Biochemist: The target is a bacterial GreA/GreB family elongation factor: MNAGPVVSTLDYARLQPLLEGPHLDAPVWRLRTLLERARRVAPRQVPPDVVTMNSRVVVRHPGDNEPETYDLCYPDADSRGLSVLSPLGAALLGAREGESVECAGGRVSRRVTVERIAYQPERERHFDR

The starting minibinder is: PTMEEILSKLSDEELVEQFADNGLPHLEDKSLTEEEALAKASSDESRDLIRLFFRIKARKAAQ

This is the structural model for those sequences.
């Protein structure tokens, strides 16, 4: 039984070009670590409780009374969501519902909780995103 | 290139700094053995990264 992280073969393939080159800032380190450890599965086999690219994720920040909702996106110029190359975006990819993850914020990390995945393309059978 | 390939090209000081900045600050202690470092790890991810660090160090020492 693989207890480690899961990533779809589609997301794996689309993320690789973003991680080319020698730079290993904190988001790139996190994403490379994820991709090297992850079990790669077909999009139809992704568990419904895993944050994937283009998921809409409800996140609770420490001390906040209300959660915030983010669309996890690739970092092109037209994206209006949360970039997967941001500290928060990199921390959320591959996380499970209910899981708390560390998100670097400059010199201070913050622990945030994935409260709910409001939309996951794979759960909704939206494989063309 | 793999993460290991990228990290293998760093100087010893850069390698330690990279791991320390990414959640493994105890690797700054040059006297720490791999066994001791693994004993301090709290997750499978941290253990995998510690093994990677020591693998790269061993390869460099063998050059």
């Amino acid at each position: 039984m693989n207890a480690g992280p899961v990533v779809s073969t589609l997301d794996y393939a689309r993320l690789q070009p973003l991680l080319e080159g020698p730079h290993l800032d904190a988001p790139v380190w996190r994403l490379r670590t994820l991709l090297e450890r992850a079990r790669r599965v077909a999009p139809r086999q992704v568990p419904p409780d895993v944050v994937t690219m283009n998921s809409r994720v409800v996140v609770r920040h420490p001390g906040d009374n209300e959660p915030e909702t983010y669309d996890l996106c690739y970092p092109d110029a037209d994206s209006r969501g949360l970039s997967v190359l941001s500290p928060l975006g990199a921390a959320l990819l591959g996380a499970r519902e209910g899981e708390s993850v560390e998100c670097a914020g400059g010199r201070v990390s913050r622990r945030v909780t994935v409260e709910r995945i409001a939309y996951q393309p794979e759960r909704e059978r939206h494989f063309d995103r | 290139p793999t993460m290991e390939e990228i990290l293998s090209k760093l100087s010893d000081e850069e390698l330690v700094e990279q791991f320390a900045d990414n959640g493994l600050p105890h690797l700054e202690d040059k006297s720490l053995t791999e066994e001791e470092a693994l004993a301090k790890a709290s997750s499978d991810e941290s253990r995998d990264l510690i093994r990677l660090f020591f693998r790269i160090k061993a390869r460099k020492a063998a050059q």

Structural biologist: Every structure and change in binding here is predicted, with nothing measured.

Biochemist: What happens with E to N at position 45 and L to Y at position 49?

Structural biologist: That variant scores below the starting design. In binder helix 4, E45 rests against target T33 and R37, and L49 against target W29 and T33. Tyrosine may crowd that spot, but the variant cannot be placed reliably, so the cause is uncertain.

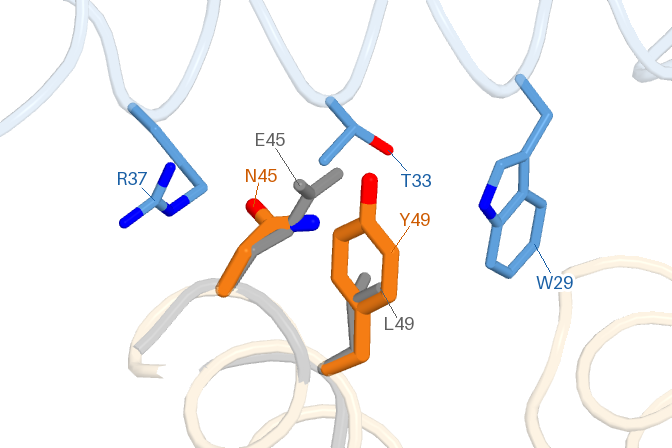
L to Y at position 49 and E to N at position 45, overlaid on the earlier pose, with old side chains gray, new ones orange, and target W29, T33 and R37 blue. Here and below, any dashes link polar atoms that lie close in one sampled model; the description keeps to bonds found in a majority of the models.

Biochemist: What about P to Q at position 1 and L to H at position 49?

Structural biologist: It scores above the start and becomes the parent sequence. Binder position 1 keeps its backbone hydrogen bond to target R32. H49 preserves leucine's contacts with target W29 and T33 and adds a hydrogen bond to T33. A compact polar ring plausibly suits both neighbours, though Q1 may also contribute.

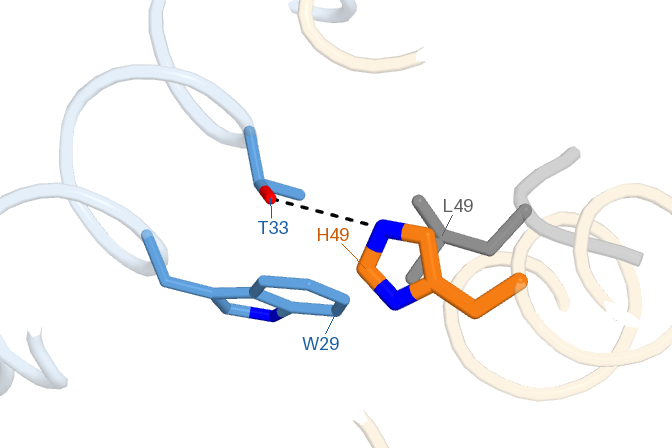
L to H at position 49, beside target W29 and T33.

Biochemist: And I to L at position 6 with A to I at position 20?

Structural biologist: This scores far below the parent sequence. Binder I6 nestles against target loop residues P22 and L24, while A20 just brushes target R107. Altered branching or added bulk could spoil the fit, but no dependable arrangement emerges to show which.

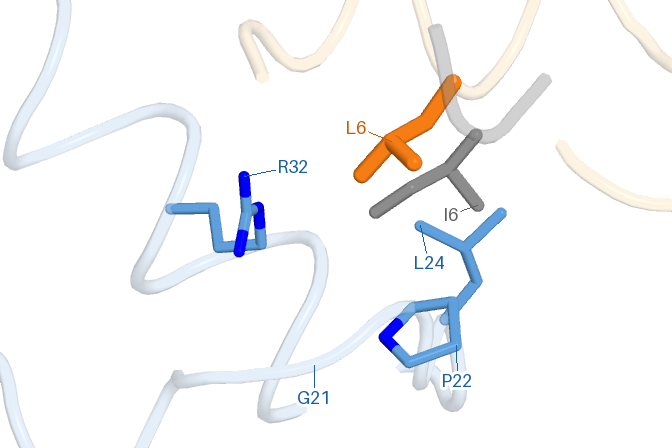
I to L at position 6, near target P22, L24 and R32.

Biochemist: How about N to A at position 22 and D to P at position 44?

Structural biologist: The pair scores far below the parent sequence, and its placement is uncertain. Binder N22 lies against target W29, and D44 grazes target R37. Alanine offers less surface to the tryptophan, and proline may disturb helix 4.

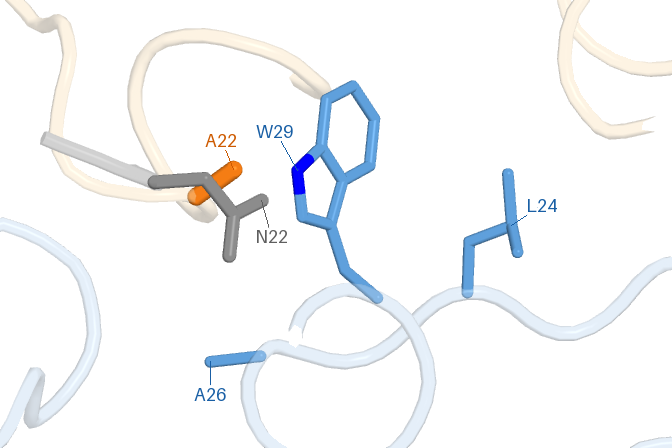
N to A at position 22, with target L24, A26 and W29.

Biochemist: Take L to F at position 7, D to Y at position 21 and D to I at position 44.

Structural biologist: Together they score far below the parent sequence, with no clear binding mode. Binder L7 normally fits against target L24 and W29, where phenylalanine may be too large. The other swaps remove acids near target arginines, including D21's salt bridge to R107.

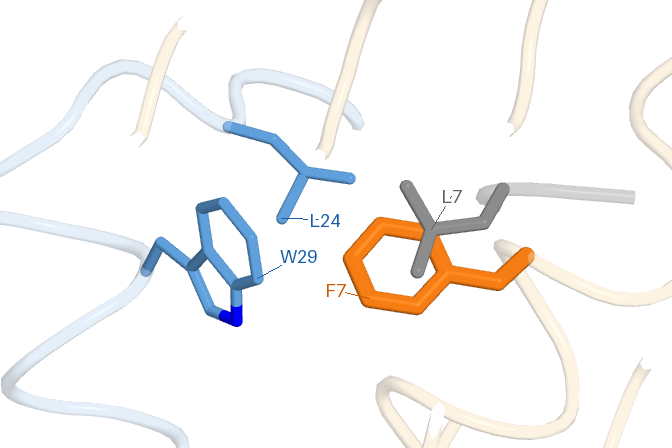
L to F at position 7, beside target L24 and W29.

Biochemist: What of E to S at position 17 and F to L at position 19?

Structural biologist: That scores far below the parent sequence. Binder E17 hardly reaches target R107, whereas F19 presses on target W29. Losing that aromatic pairing is a plausible cause, although the new complex is too uncertain to tell.

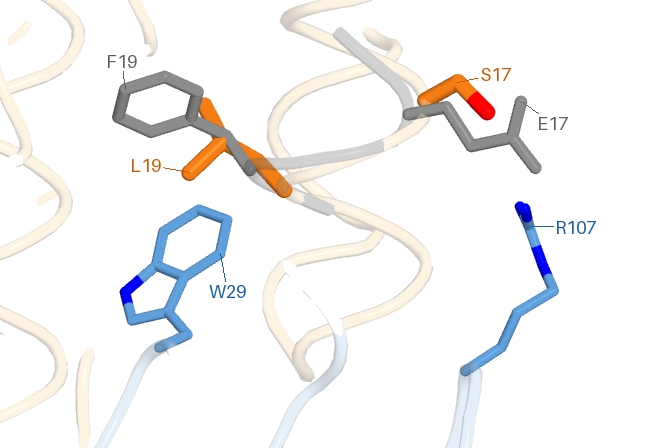
F to L at position 19 and E to S at position 17, with target W29 and R107.

Biochemist: And F to I at position 19, N to L at position 22 and E to W at position 28?

Structural biologist: The variant scores far below the parent sequence and finds no convincing position. It changes two binder residues touching target W29 and removes E28's salt bridge to target R107. Hydrophobic character alone may not satisfy this surface.

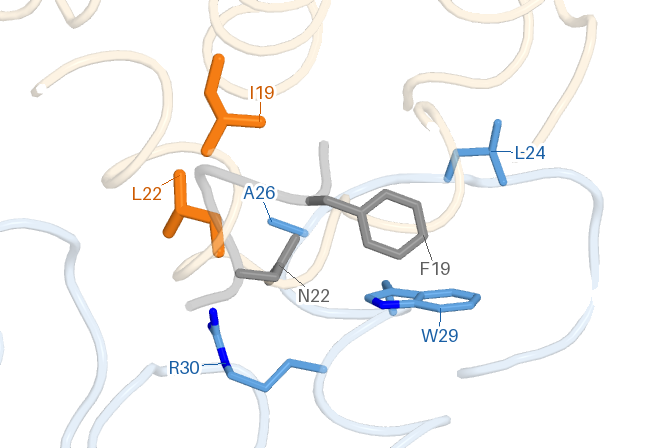
N to L at position 22 and F to I at position 19, near target L24, A26, W29 and R30.

Biochemist: What comes of Q to W at position 18 and E to D at position 28?

Structural biologist: They score far below the parent sequence. Binder Q18 touches target W29 and hydrogen-bonds to the backbone of target L24. Tryptophan may not reproduce that geometry, and the shorter D28 may miss target R107, but the new contacts are unresolved.

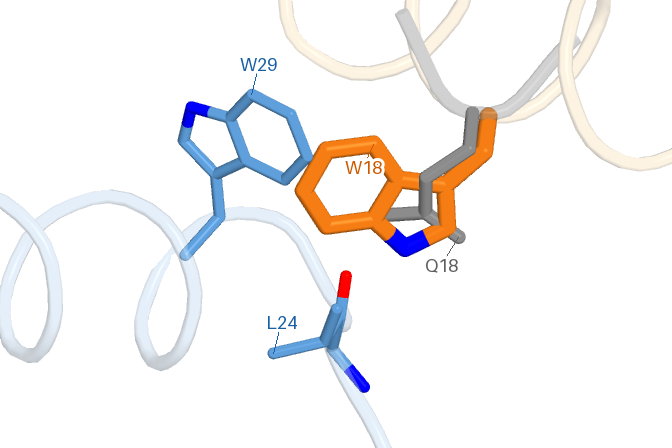
Q to W at position 18, overlaid on the earlier pose beside target L24 and W29.

Biochemist: Consider E to L at position 17 and A to L at position 20.

Structural biologist: This variant scores far below the parent sequence and lacks a trustworthy placement. Both original binder residues only skim target R107, so their contacts do not explain so large a drop.

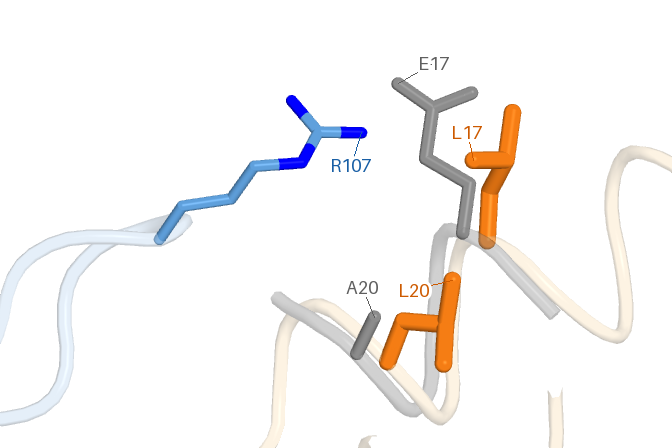
A to L at position 20 and E to L at position 17, near target R107.

Biochemist: What about E to Q at position 14, L to F at position 24 and S to D at position 46?

Structural biologist: It scores above the parent sequence, and all three swaps carry forward. The binder's F24 lightly touches target W29, where its leucine has no lasting contact. Positions 14 and 46 stay off the interface, while binder M3 regains a backbone hydrogen bond to target E36. No single swap clearly accounts for the gain.

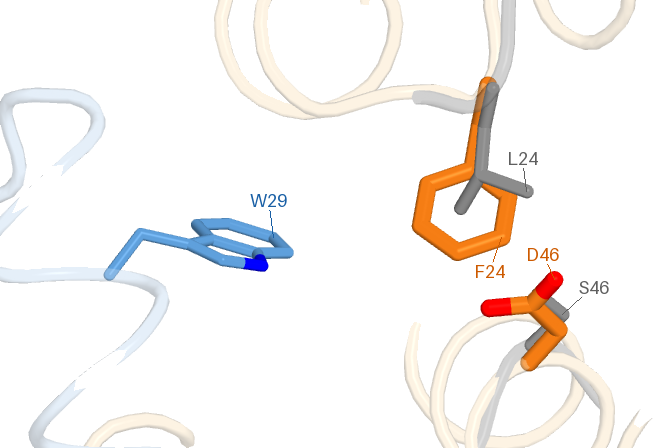
L to F at position 24 and S to D at position 46 of the binder, with target W29.

Biochemist: And M to E at position 3 with D to W at position 44?

Structural biologist: That scores far below the parent sequence, without a settled pose. Binder M3 lies across target W29, R32, T33 and E36. Glutamate would put charge beside a tryptophan and another acid, which seems unfavorable, though bulky W44 may share the blame.

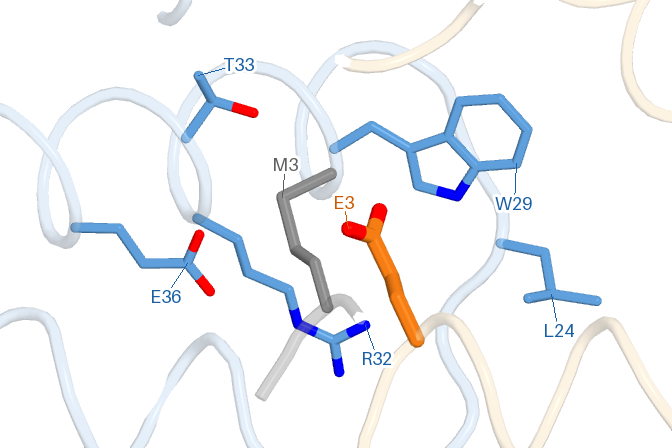
M to E at position 3, among target W29, R32, T33 and E36.

Biochemist: How do Q to Y at position 18 and A to D at position 20 fare?

Structural biologist: They score far below the parent sequence, leaving the complex poorly defined. Again a ring replaces the binder glutamine that bonds to the backbone of target L24. That suggests the amide matters, but both aromatic swaps come with another change.

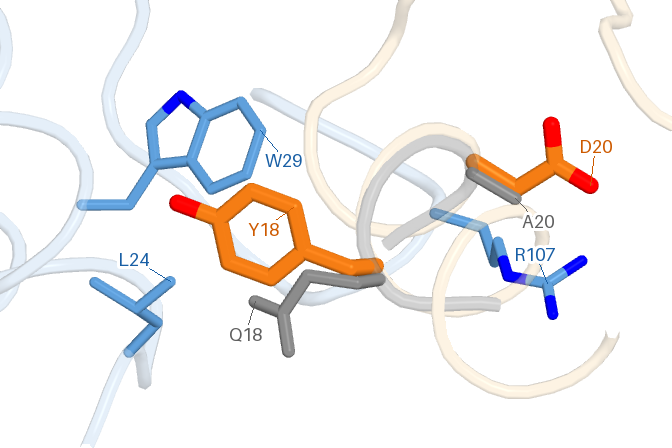
Q to Y at position 18 and A to D at position 20, overlaid on the earlier pose with target L24, W29 and R107.

Biochemist: What about D to E at position 48 and H to Q at position 49?

Structural biologist: The result scores far below the parent sequence. Binder E48 keeps the salt bridge to target R37, but Q49 only grazes target W29 and T33, without histidine's hydrogen bond. Binder M3 also stops packing against target E36. Polarity without the ring appears insufficient here.

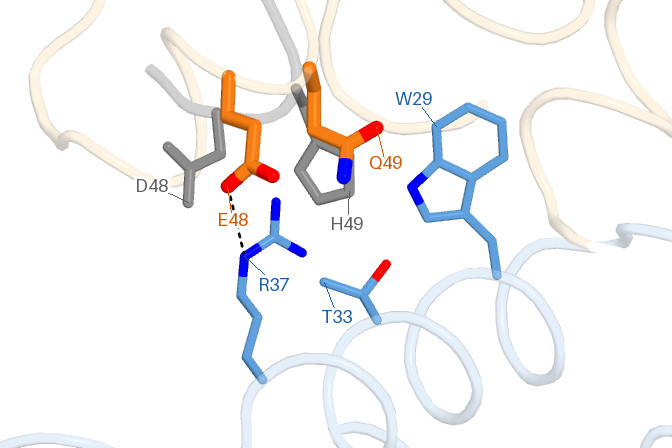
H to Q at position 49 and D to E at position 48, with target W29, T33 and R37.

Biochemist: And K to P at position 30 with D to F at position 48?

Structural biologist: This scores above the parent sequence, so both swaps stay. Binder F48 trades the salt bridge for packing against target T33 and R37, and arginine's long side chain can accommodate a ring well. Binder I6 now reaches target R32, and H49 adds a hydrogen bond to target W29. P30 makes no persistent contact but might stiffen its loop.

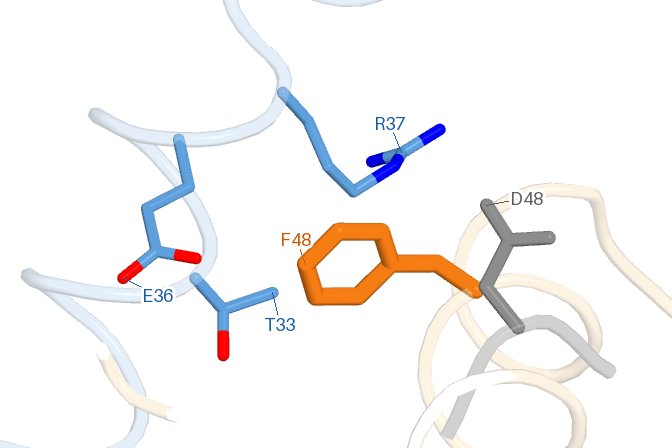
D to F at position 48, beside target T33, E36 and R37.

Biochemist: Take F to E at position 19 and D to H at position 21.

Structural biologist: The variant scores far below the parent sequence and has no reliable orientation. Binder D21 now merely brushes target G106 and R107, while F19 leans on target W29. Replacing that ring with a charge seems the likelier cost.

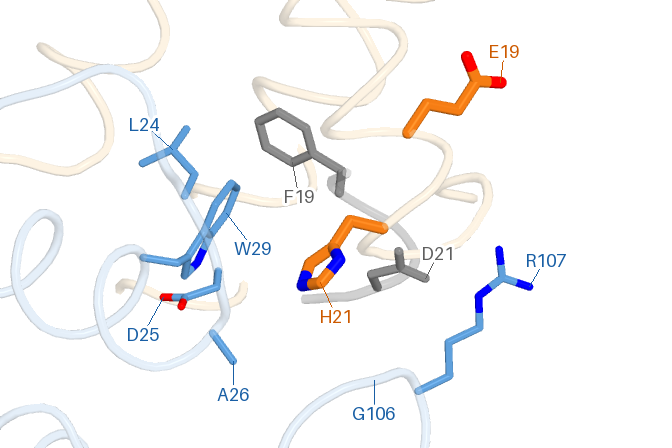
D to H at position 21 and F to E at position 19, overlaid on the earlier pose near target W29, G106 and R107.

Biochemist: What of D to E at position 44, R to K at position 51 and R to A at position 59?

Structural biologist: They score below the parent sequence. Binder E44 turns a glancing contact into a salt bridge with target R37, and positions 51 and 59 remain off the interface. Binder M3 and F48 gain some packing, but Q18 loses its hydrogen bond to target L24, H49 its bond to target T33, and E45 its contact with that threonine. Those losses may outweigh the gains.

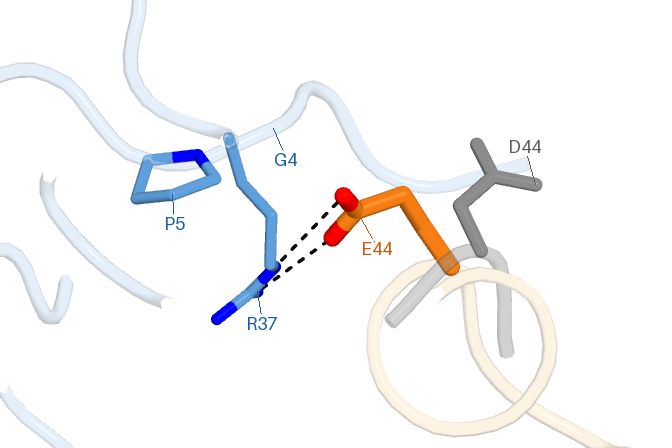
D to E at position 44, near target G4, P5 and R37.

Biochemist: And D to E at position 44 with F to D at position 48?

Structural biologist: It scores below the parent sequence. Binder D48 restores the salt bridge to target R37, which E44 scarcely touches. Binder I6 loses target R32, and H49 loses its hydrogen bond to target W29. Since P30 remains, this hints that F48 supports those contacts, though E44 clouds the comparison.

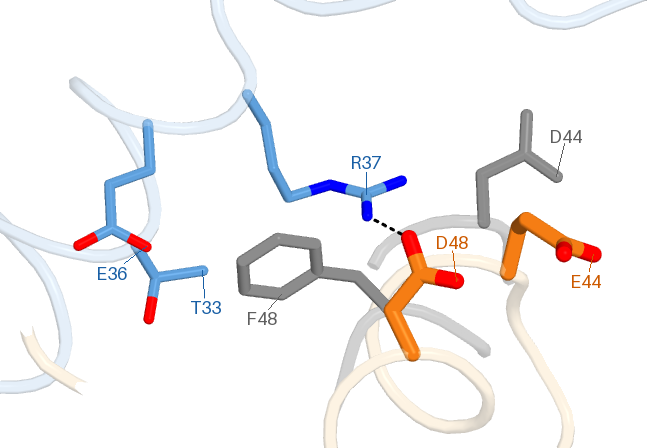
F to D at position 48 and D to E at position 44, with target T33, E36 and R37.

Biochemist: How about Q to M at position 18, N to R at position 22 and E to V at position 45?

Structural biologist: That scores far below the parent sequence, and the binder shifts. R22 takes over the bond to the backbone of target L24 and contacts target A26 and W29, while M18 only skims W29. V45 abandons target T33, R37 and the R30 salt bridge for target P5 and G94. Binder D46 pairs with target R30 instead, but binder I6 and L7 lose packing, so the replacements apparently fail to compensate.

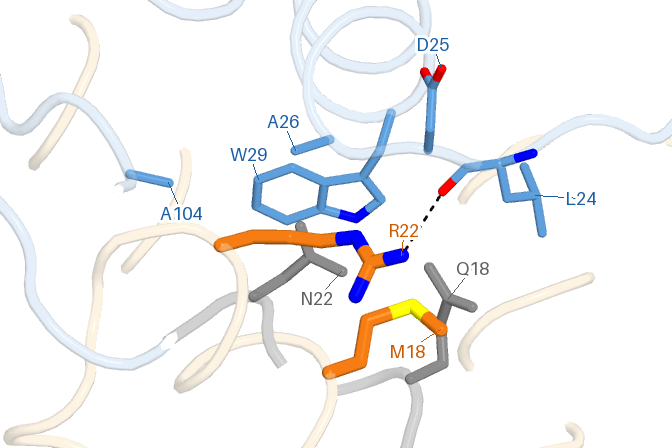
N to R at position 22 and Q to M at position 18, near target L24, A26 and W29.

Biochemist: What happens with N to Y at position 22 and E to R at position 45?

Structural biologist: The pair scores far below the parent sequence, with no credible placement. Tyrosine may crowd target W29, and arginine puts positive charge where binder E45 meets target R30 and R37, probably causing repulsion.

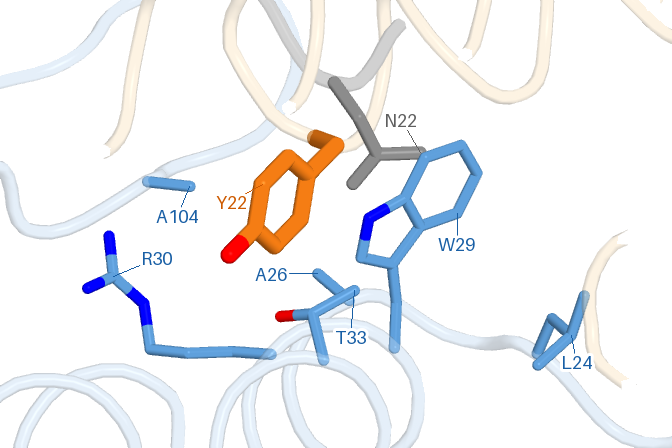
N to Y at position 22, among target A26, W29, R30 and T33.

Biochemist: Which design comes out best?

Structural biologist: The one carrying Q1, Q14, F24, P30, D46, F48 and H49 scores far above the start and has a confidently predicted interface: QTMEEILSKLSDEQLVEQFADNGFPHLEDPSLTEEEALAKASSDEDRFHIRLFFRIKARKAAQ

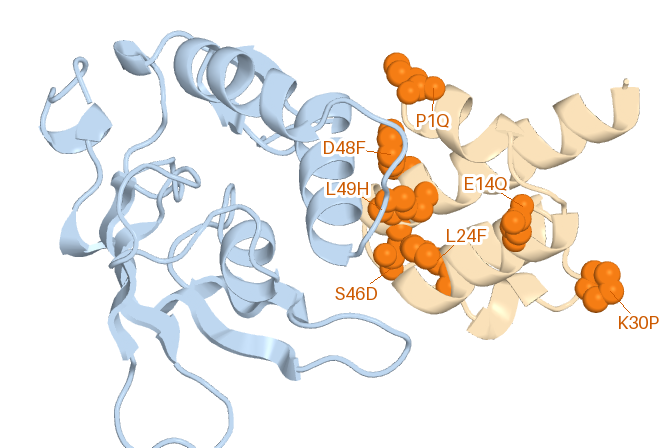
The final complex, with the target pale blue, the binder pale orange and side chains that differ from the start as orange spheres.

Biochemist: So what does this target want from a binder?

Structural biologist: The predictions favor surrounding target W29 with hydrophobic M3 and L7, aromatic F19, and the amides Q18 and N22. Binder I6 covers the neighbouring target loop, and Q18 bonds to its backbone. In helix 4, they favor H49 for packing and hydrogen bonding with target W29 and T33, and aromatic F48 against target T33 and R37. Binder acids E28 and E45 pair with target R107 and R30, respectively.

Because the swaps come in groups, the cautions are inferences. The predictions discourage acids at binder positions 3 and 19, large rings at 7, 18 and 22, anything bigger than alanine at 20, and losing the acid at 45. They also suggest that a salt bridge to target R37 is not worth weakening the contacts around target W29 and T33.